# Antibody Fv variants against archaeal Alba

The binder, an antibody Fv, covered a mostly helical surface of Alba, a DNA/RNA-binding protein from Archaea. The site comprised a short loop, a largely hydrophobic helical patch and a neighbouring group of charged side chains.

Target sequence: MEEENQPEKNQGNKEKNSEKDNVIFVGIKPFMNYVTGVVMQFQNKGQKEVIVSARGKFTSKAIDVVEVARRTFLKEENIKISNIDISSEQFENKEGKRIFVSTIEITLVKE

Starting design: VH: QVQLVQSGAEVKKPGSSVKVSCKASGGTSDDSEFHWVRQAPGQGLEWIGRIYVPDGEINYNQKFKGRATITADKSTSTAYMELSSLRSEDTAVYYCARFDYMNMGVSIYWGQGTLVTVSS VL: QIQLTQSPSSLSASVGDRVTITCSASSSIVLLYWYQQKPGKAPKAWIYYATKLQSGVPSRFSGSGSGTDYTLTISSLQPEDFATYYCQQGQDPPYTFGGGTKVEIK

All structures and outcomes here were computed predictions, not assay measurements. Binder residues carry H: for the heavy chain or L: for the light chain, and target residues have no prefix. Numbering is sequential along each chain rather than by an antibody scheme.

At the start, CDR-H2 lay against the loop of I28, K29 and P30, while CDR-H3 reached M32, D64, E67 and V68. The light chain covered M32, T36, V39, M40, T72 and F73. Each trial was built on and compared with the working design, the best one up to that point.

## Trial 1: L:V30G + L:L31Y

Two adjacent CDR-L1 residues changed together. L:V30 had touched T36, V39, M40 and F73, and L:L31 had touched M32 and T36. Predicted binding affinity following the pair turned out far lower, and it was dropped.

The variant could not be placed reliably on Alba. Glycine may have emptied a hydrophobic contact while tyrosine crowded the space beside it, but their effects could not be separated.

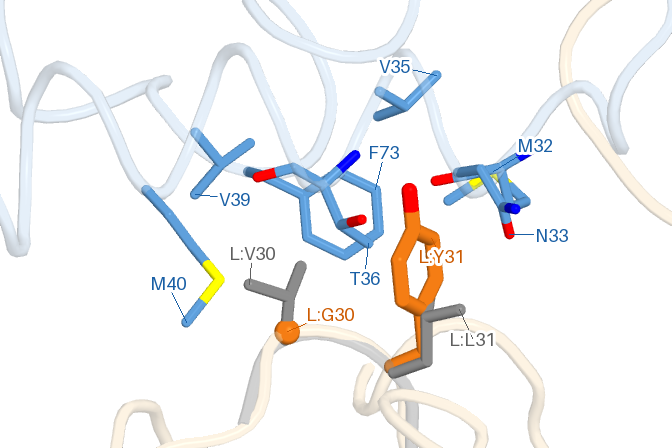
L:V30G + L:L31Y laid onto the earlier pose near M32, T36, V39, M40 and F73, with old side chains gray, new ones orange and target residues blue. Throughout, dashed lines are the polar contacts of just the one model drawn; the text follows the consensus of the predictions, so the two can differ.

## Trial 2: H:P54L

H:P54, in CDR-H2, had rested against I28. Modelled affinity for the target following the change to leucine, with the working design as reference, was roughly maintained, and proline stayed.

Leucine only grazed I28, which suggested that neither the proline ring nor its close contact was essential.

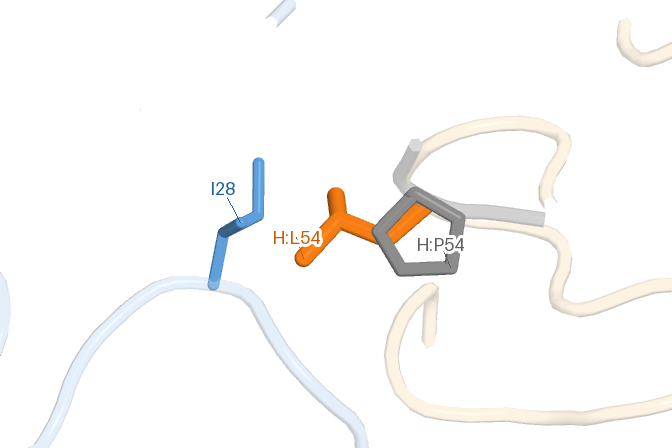
H:P54L beside I28.

## Trial 3: H:Y52K

H:Y52, also in CDR-H2, had lain against K29 and P30 and formed a hydrogen bond to the K29 backbone. What lysine did, basically, was reduce predicted binding sharply, so tyrosine was retained.

No dependable binding arrangement emerged. Lysine lacks a flat ring to lay against the loop, and its positive charge was probably unwelcome near K29.

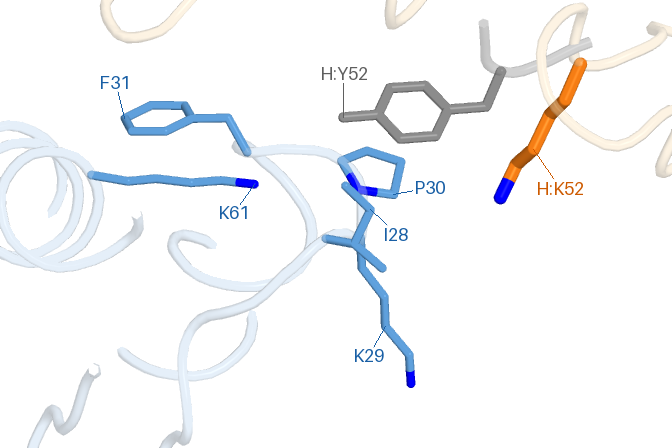
H:Y52K with I28, K29, P30, F31 and K61.

## Trial 4: L:Y49F

L:Y49, in CDR-L2, had contacted M32, T72 and F73, and the mutation removed only its hydroxyl. Due to this change, the modelled interaction was reinforced, and L:Y49F entered the working design.

Phenylalanine touched the same residues, so the contacts alone did not explain the gain. A plain ring may have suited these mostly nonpolar surroundings because burying a hydroxyl without a good partner costs energy.

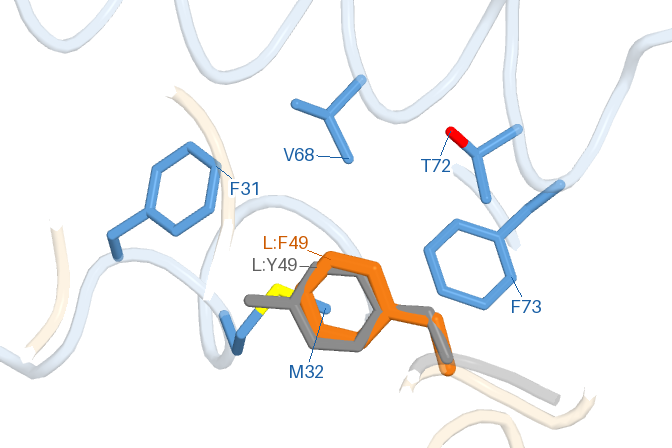
L:Y49F among F31, M32, V68, T72 and F73.

## Trial 5: H:M104E

H:M104, in CDR-H3, had sat against D64, E67 and V68. Computed binding affinity following the change to glutamate turned out lower, and methionine stayed.

Glutamate lost those contacts and merely brushed R71. Hydrogen bonds appeared from L:S28 to N44 and from L:Q91 to T36, while one from H:Y52 to the I28 backbone disappeared. The acidic D64 and E67 probably repelled the new carboxylate from a spot that neutral methionine could occupy.

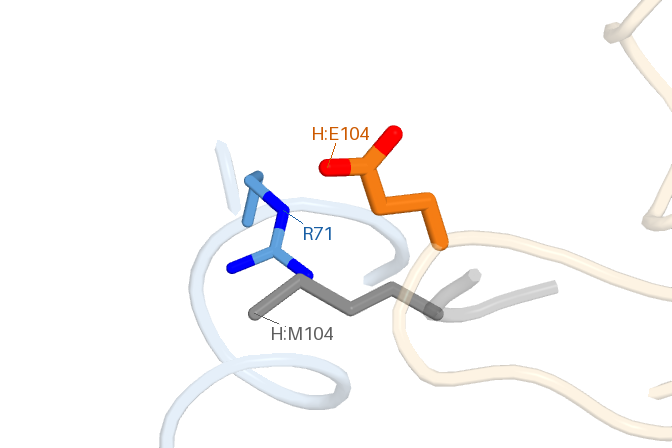
H:M104E near R71, with the old binder laid onto the new pose.

## Trial 6: H:Y52L + L:F49V

Two aromatic residues became smaller aliphatic ones. H:Y52 had touched K29 and P30 and hydrogen-bonded to the I28 backbone, while L:F49 had met M32, T72 and F73. Predicted affinity following these mutations decreased steeply relative to the working design, and neither was kept.

The complex was too uncertain to assign contacts. Losing broad ring surfaces in both chains was a plausible cause, although the share of each mutation remained unknown.

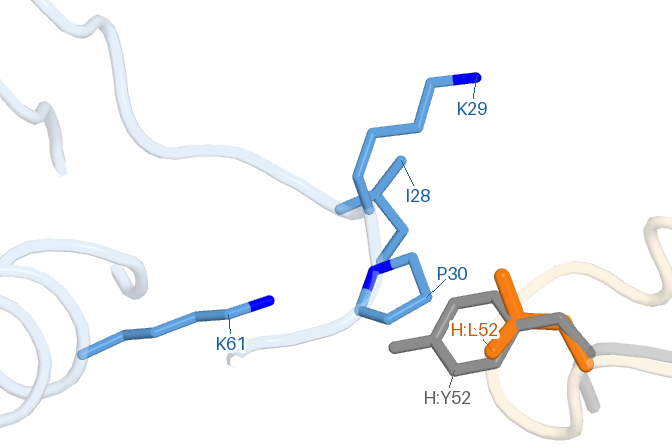
H:Y52L with I28, K29, P30 and K61.

## Trial 7: L:V30I

In the working design, L:V30 touched T36, V39 and F73. What the one-carbon extension to isoleucine did was boost predicted binding, and it was carried forward alongside L:Y49F.

Isoleucine kept those contacts and also reached M40. Elsewhere, H:D31 in CDR-H1 gained a salt bridge with K61. The larger side chain probably filled the hydrophobic patch better, and the new charge pair may have contributed.

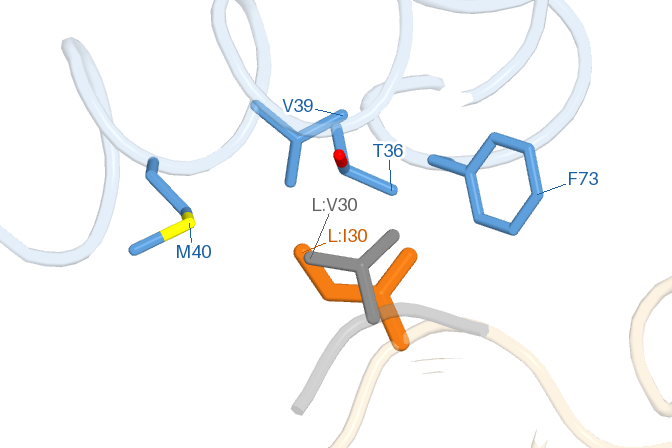
L:V30I against T36, V39, M40 and F73.

## Trial 8: H:Y52W + L:L31I

H:Y52 had rested on K29 and P30, with hydrogen bonds to the backbone of I28 and K29. L:L31 had touched M32, T36 and F73. Due to the two mutations, the computed interaction was strengthened, and both joined the working design.

Tryptophan still lay on K29 and P30 but kept only the hydrogen bond to I28. Isoleucine retained M32 and T36 and lost F73. New packing appeared between H:D31 and K61, L:F49 and V68, and L:K52 and T72. The interface as a whole may have seated more closely, but neither mutation could be credited alone.

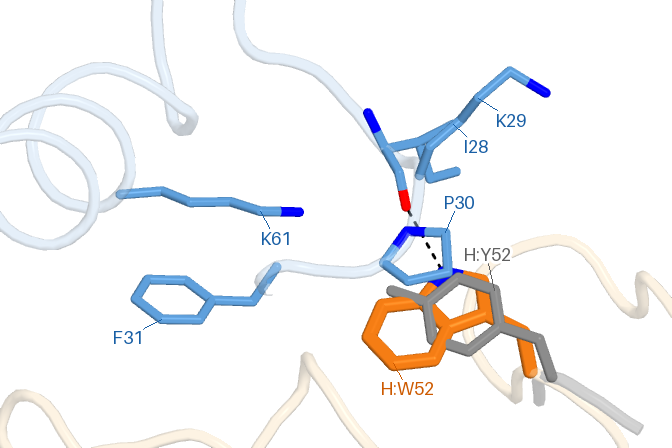
H:Y52W with I28, K29, P30, F31 and K61.

## Trial 9: L:I30A

L:I30 had been in contact with T36, V39 and F73. Expected binding affinity following its shortening to alanine turned out lower, so isoleucine remained.

Alanine reached only F73. Together with the comparison of valine and isoleucine, this suggested that the position needed enough hydrophobic bulk to span the patch.

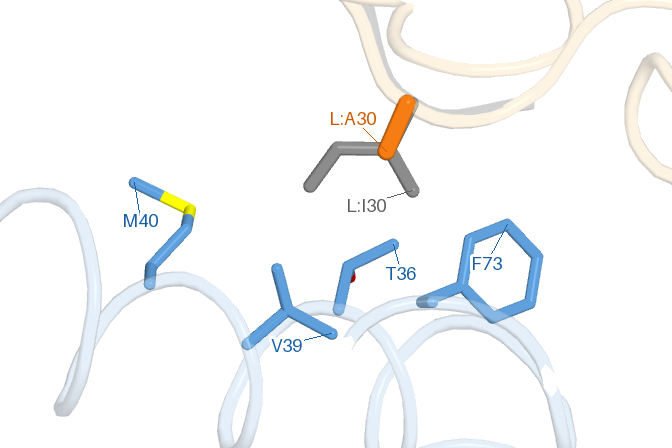
L:I30A facing T36, V39, M40 and F73.

## Trial 10: H:P54Y

H:P54 still leaned on I28. Modelled affinity following its replacement by tyrosine, with the working design as reference, decreased greatly, and the mutation was discarded.

Tyrosine kept contact with I28 and added a hydrogen bond to K57, so the contacts did not account for the loss. Since leucine had been tolerated in an earlier design, the large rigid ring was a likelier cause than the removal of proline.

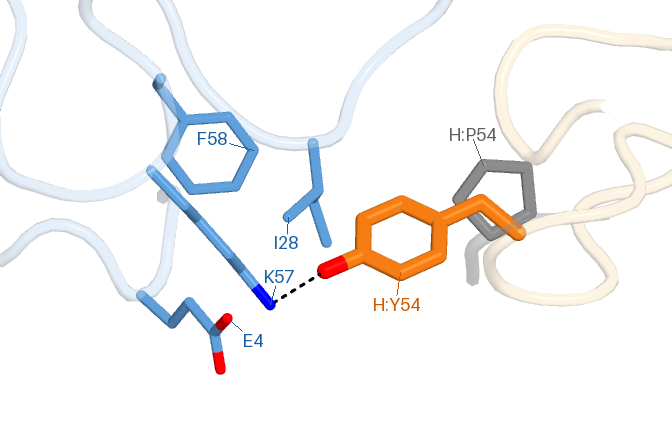
H:P54Y with E4, I28, K57 and F58.

## Trial 11: H:D30Y + H:M104H

H:D30, in CDR-H1, had made no consistent contact with Alba, whereas H:M104 had touched D64, E67 and V68. What the pair did, basically, was cut predicted binding severely, and the working design stood.

The binder adopted a different pose. H:Y30 also lacked a lasting partner, and H:H104 only skimmed K75. Loss of the methionine packing was a plausible cause, as with glutamate, although an effect of H:D30Y could not be excluded.

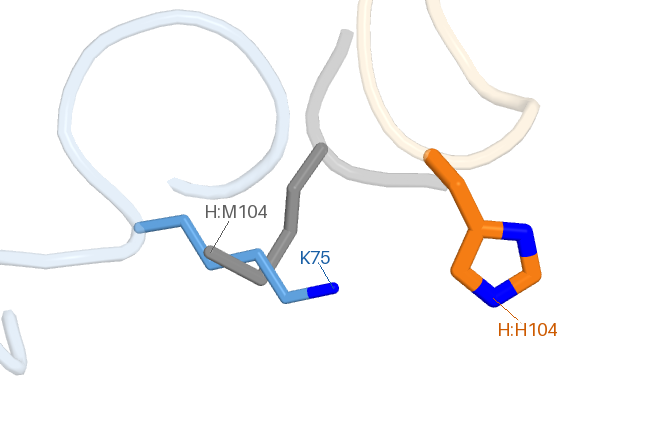
H:M104H near K75, with the old binder laid onto the new pose.

## Trial 12: H:W52Y + H:Y101H

H:W52 had covered K29 and P30 and hydrogen-bonded to the I28 backbone. H:Y101, in CDR-H3, had touched F31 and M32. Due to these mutations, the modelled interaction was undermined, and neither was retained.

H:Y52 preserved the loop contacts and added a hydrogen bond to the K29 backbone, while H:H101 kept F31 but lost M32. H:D31 gained a hydrogen bond to the F31 backbone but stopped packing against K61, and L:F49 lost V68. Either smaller ring may have loosened the fit, and the extra hydrogen bonds apparently did not compensate.

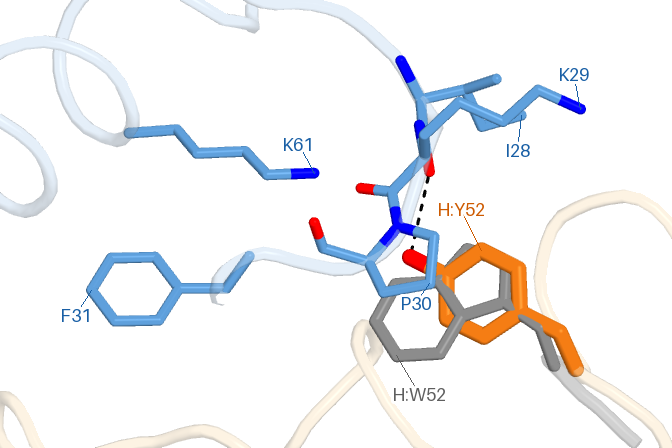
H:W52Y with I28, K29, P30, F31 and K61.

## Trial 13: H:D55Y

H:D55, in CDR-H2, had touched I28, and in the starting design it had also formed a salt bridge with K29. Predicted binding affinity following the change to tyrosine turned out much lower, so aspartate stayed.

The variant had no trustworthy placement from which to read contacts. A small acidic residue may have fitted beside this lysine-bearing loop better than a bulky ring, or helped to shape CDR-H2.

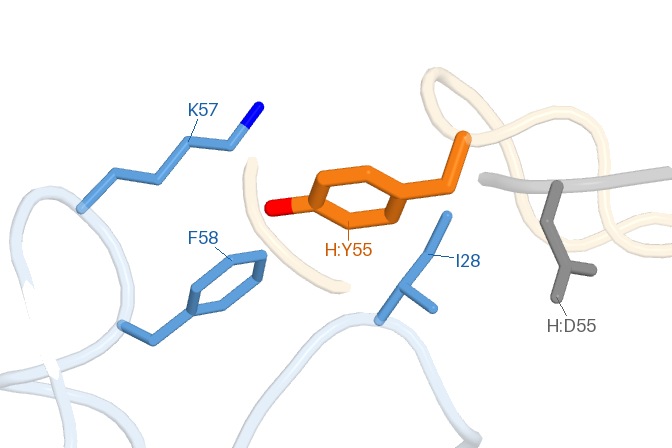
H:D55Y with I28, K57 and F58.

## Trial 14: L:K52S

L:K52, in CDR-L2, had rested against T72. Computed affinity following the change to serine was maintained at about the level of the working design, which kept its lysine.

Serine made no persistent contact with Alba, and H:M104 lost its contact with V68. The lysine's contact with T72 therefore seemed to contribute little.

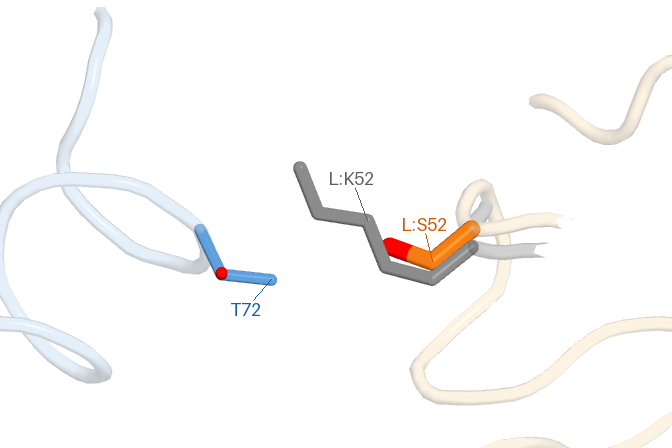
L:K52S beside T72.

## Trial 15: L:Q91Y

L:Q91, in CDR-L3, had made only glancing contact with T36 and M40. What tyrosine did, basically, was leave predicted binding as it was, and it was not adopted.

The ring made fuller contact with both residues. That added packing may have been too peripheral to matter, or offset by the cost of accommodating the ring.

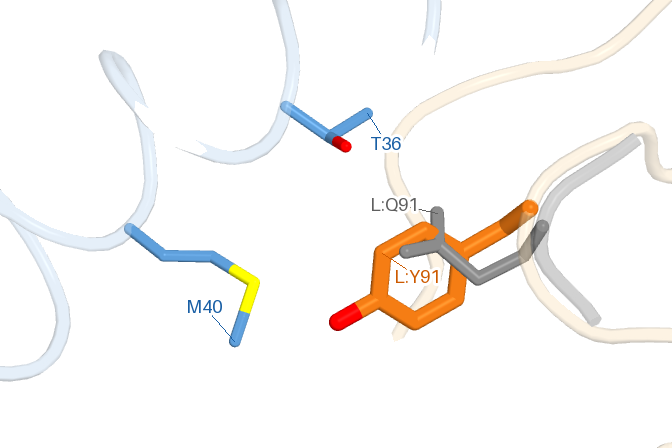
L:Q91Y next to T36 and M40.

## Trial 16: H:D31S

H:D31 had lain against K61 and formed a salt bridge with it. Due to the change to serine, the predicted interaction was badly undermined, and aspartate was kept.

Serine hydrogen-bonded to D64 instead, and the pose shifted. H:W52 lost its hold on I28, K29 and P30 and met F31, while L:I31 reached F73 and L:Q91 gained a hydrogen bond to T36. The salt bridge had probably helped to keep the heavy chain aligned with the target loop.

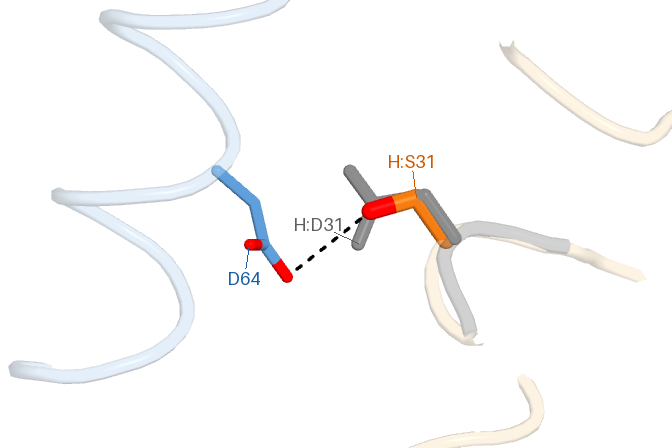
H:D31S near D64, with the old binder laid onto the new pose.

## Final design: H:Y52W + L:V30I + L:L31I + L:Y49F

The best design overall came from trial 8 and included the mutations from trials 4 and 7. It was predicted to bind far better than the start, and its interface was modelled with confidence.

Final design: VH: QVQLVQSGAEVKKPGSSVKVSCKASGGTSDDSEFHWVRQAPGQGLEWIGRIWVPDGEINYNQKFKGRATITADKSTSTAYMELSSLRSEDTAVYYCARFDYMNMGVSIYWGQGTLVTVSS VL: QIQLTQSPSSLSASVGDRVTITCSASSSIIILYWYQQKPGKAPKAWIYFATKLQSGVPSRFSGSGSGTDYTLTISSLQPEDFATYYCQQGQDPPYTFGGGTKVEIK

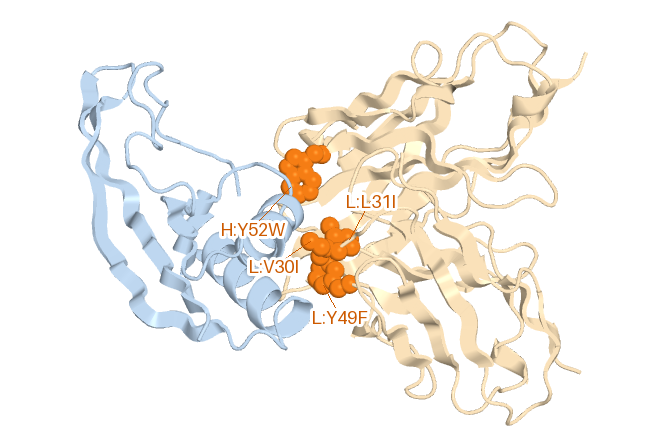
The whole final complex, with Alba pale blue, the binder pale orange and side chains that differ from the start as orange spheres.

## What Alba wanted from a binder

On the helical patch, the predictions favored well-fitted nonpolar side chains: isoleucine at L:30 against T36, V39 and F73, and phenylalanine at L:49 against M32, V68, T72 and F73. Over the K29 and P30 loop, they favored an aromatic residue at H:52. Tryptophan there and isoleucine at L:31 were supported as a pair, and H:Y101, against F31 and M32, was never changed alone.

Among the charged residues, the predictions favored aspartate at H:31 to pair with K61, and neutral, flexible methionine at H:104 along D64, E67 and V68. They also preferred aspartate to tyrosine at H:55, beside I28.

The changes to avoid, by these predictions, were lysine at H:52, glutamate at H:104, tyrosine at H:54 or H:55, a shortened side chain at L:30 and loss of the charge at H:31. Leucine at H:54, serine at L:52 and tyrosine at L:91 were tolerated but brought no predicted gain.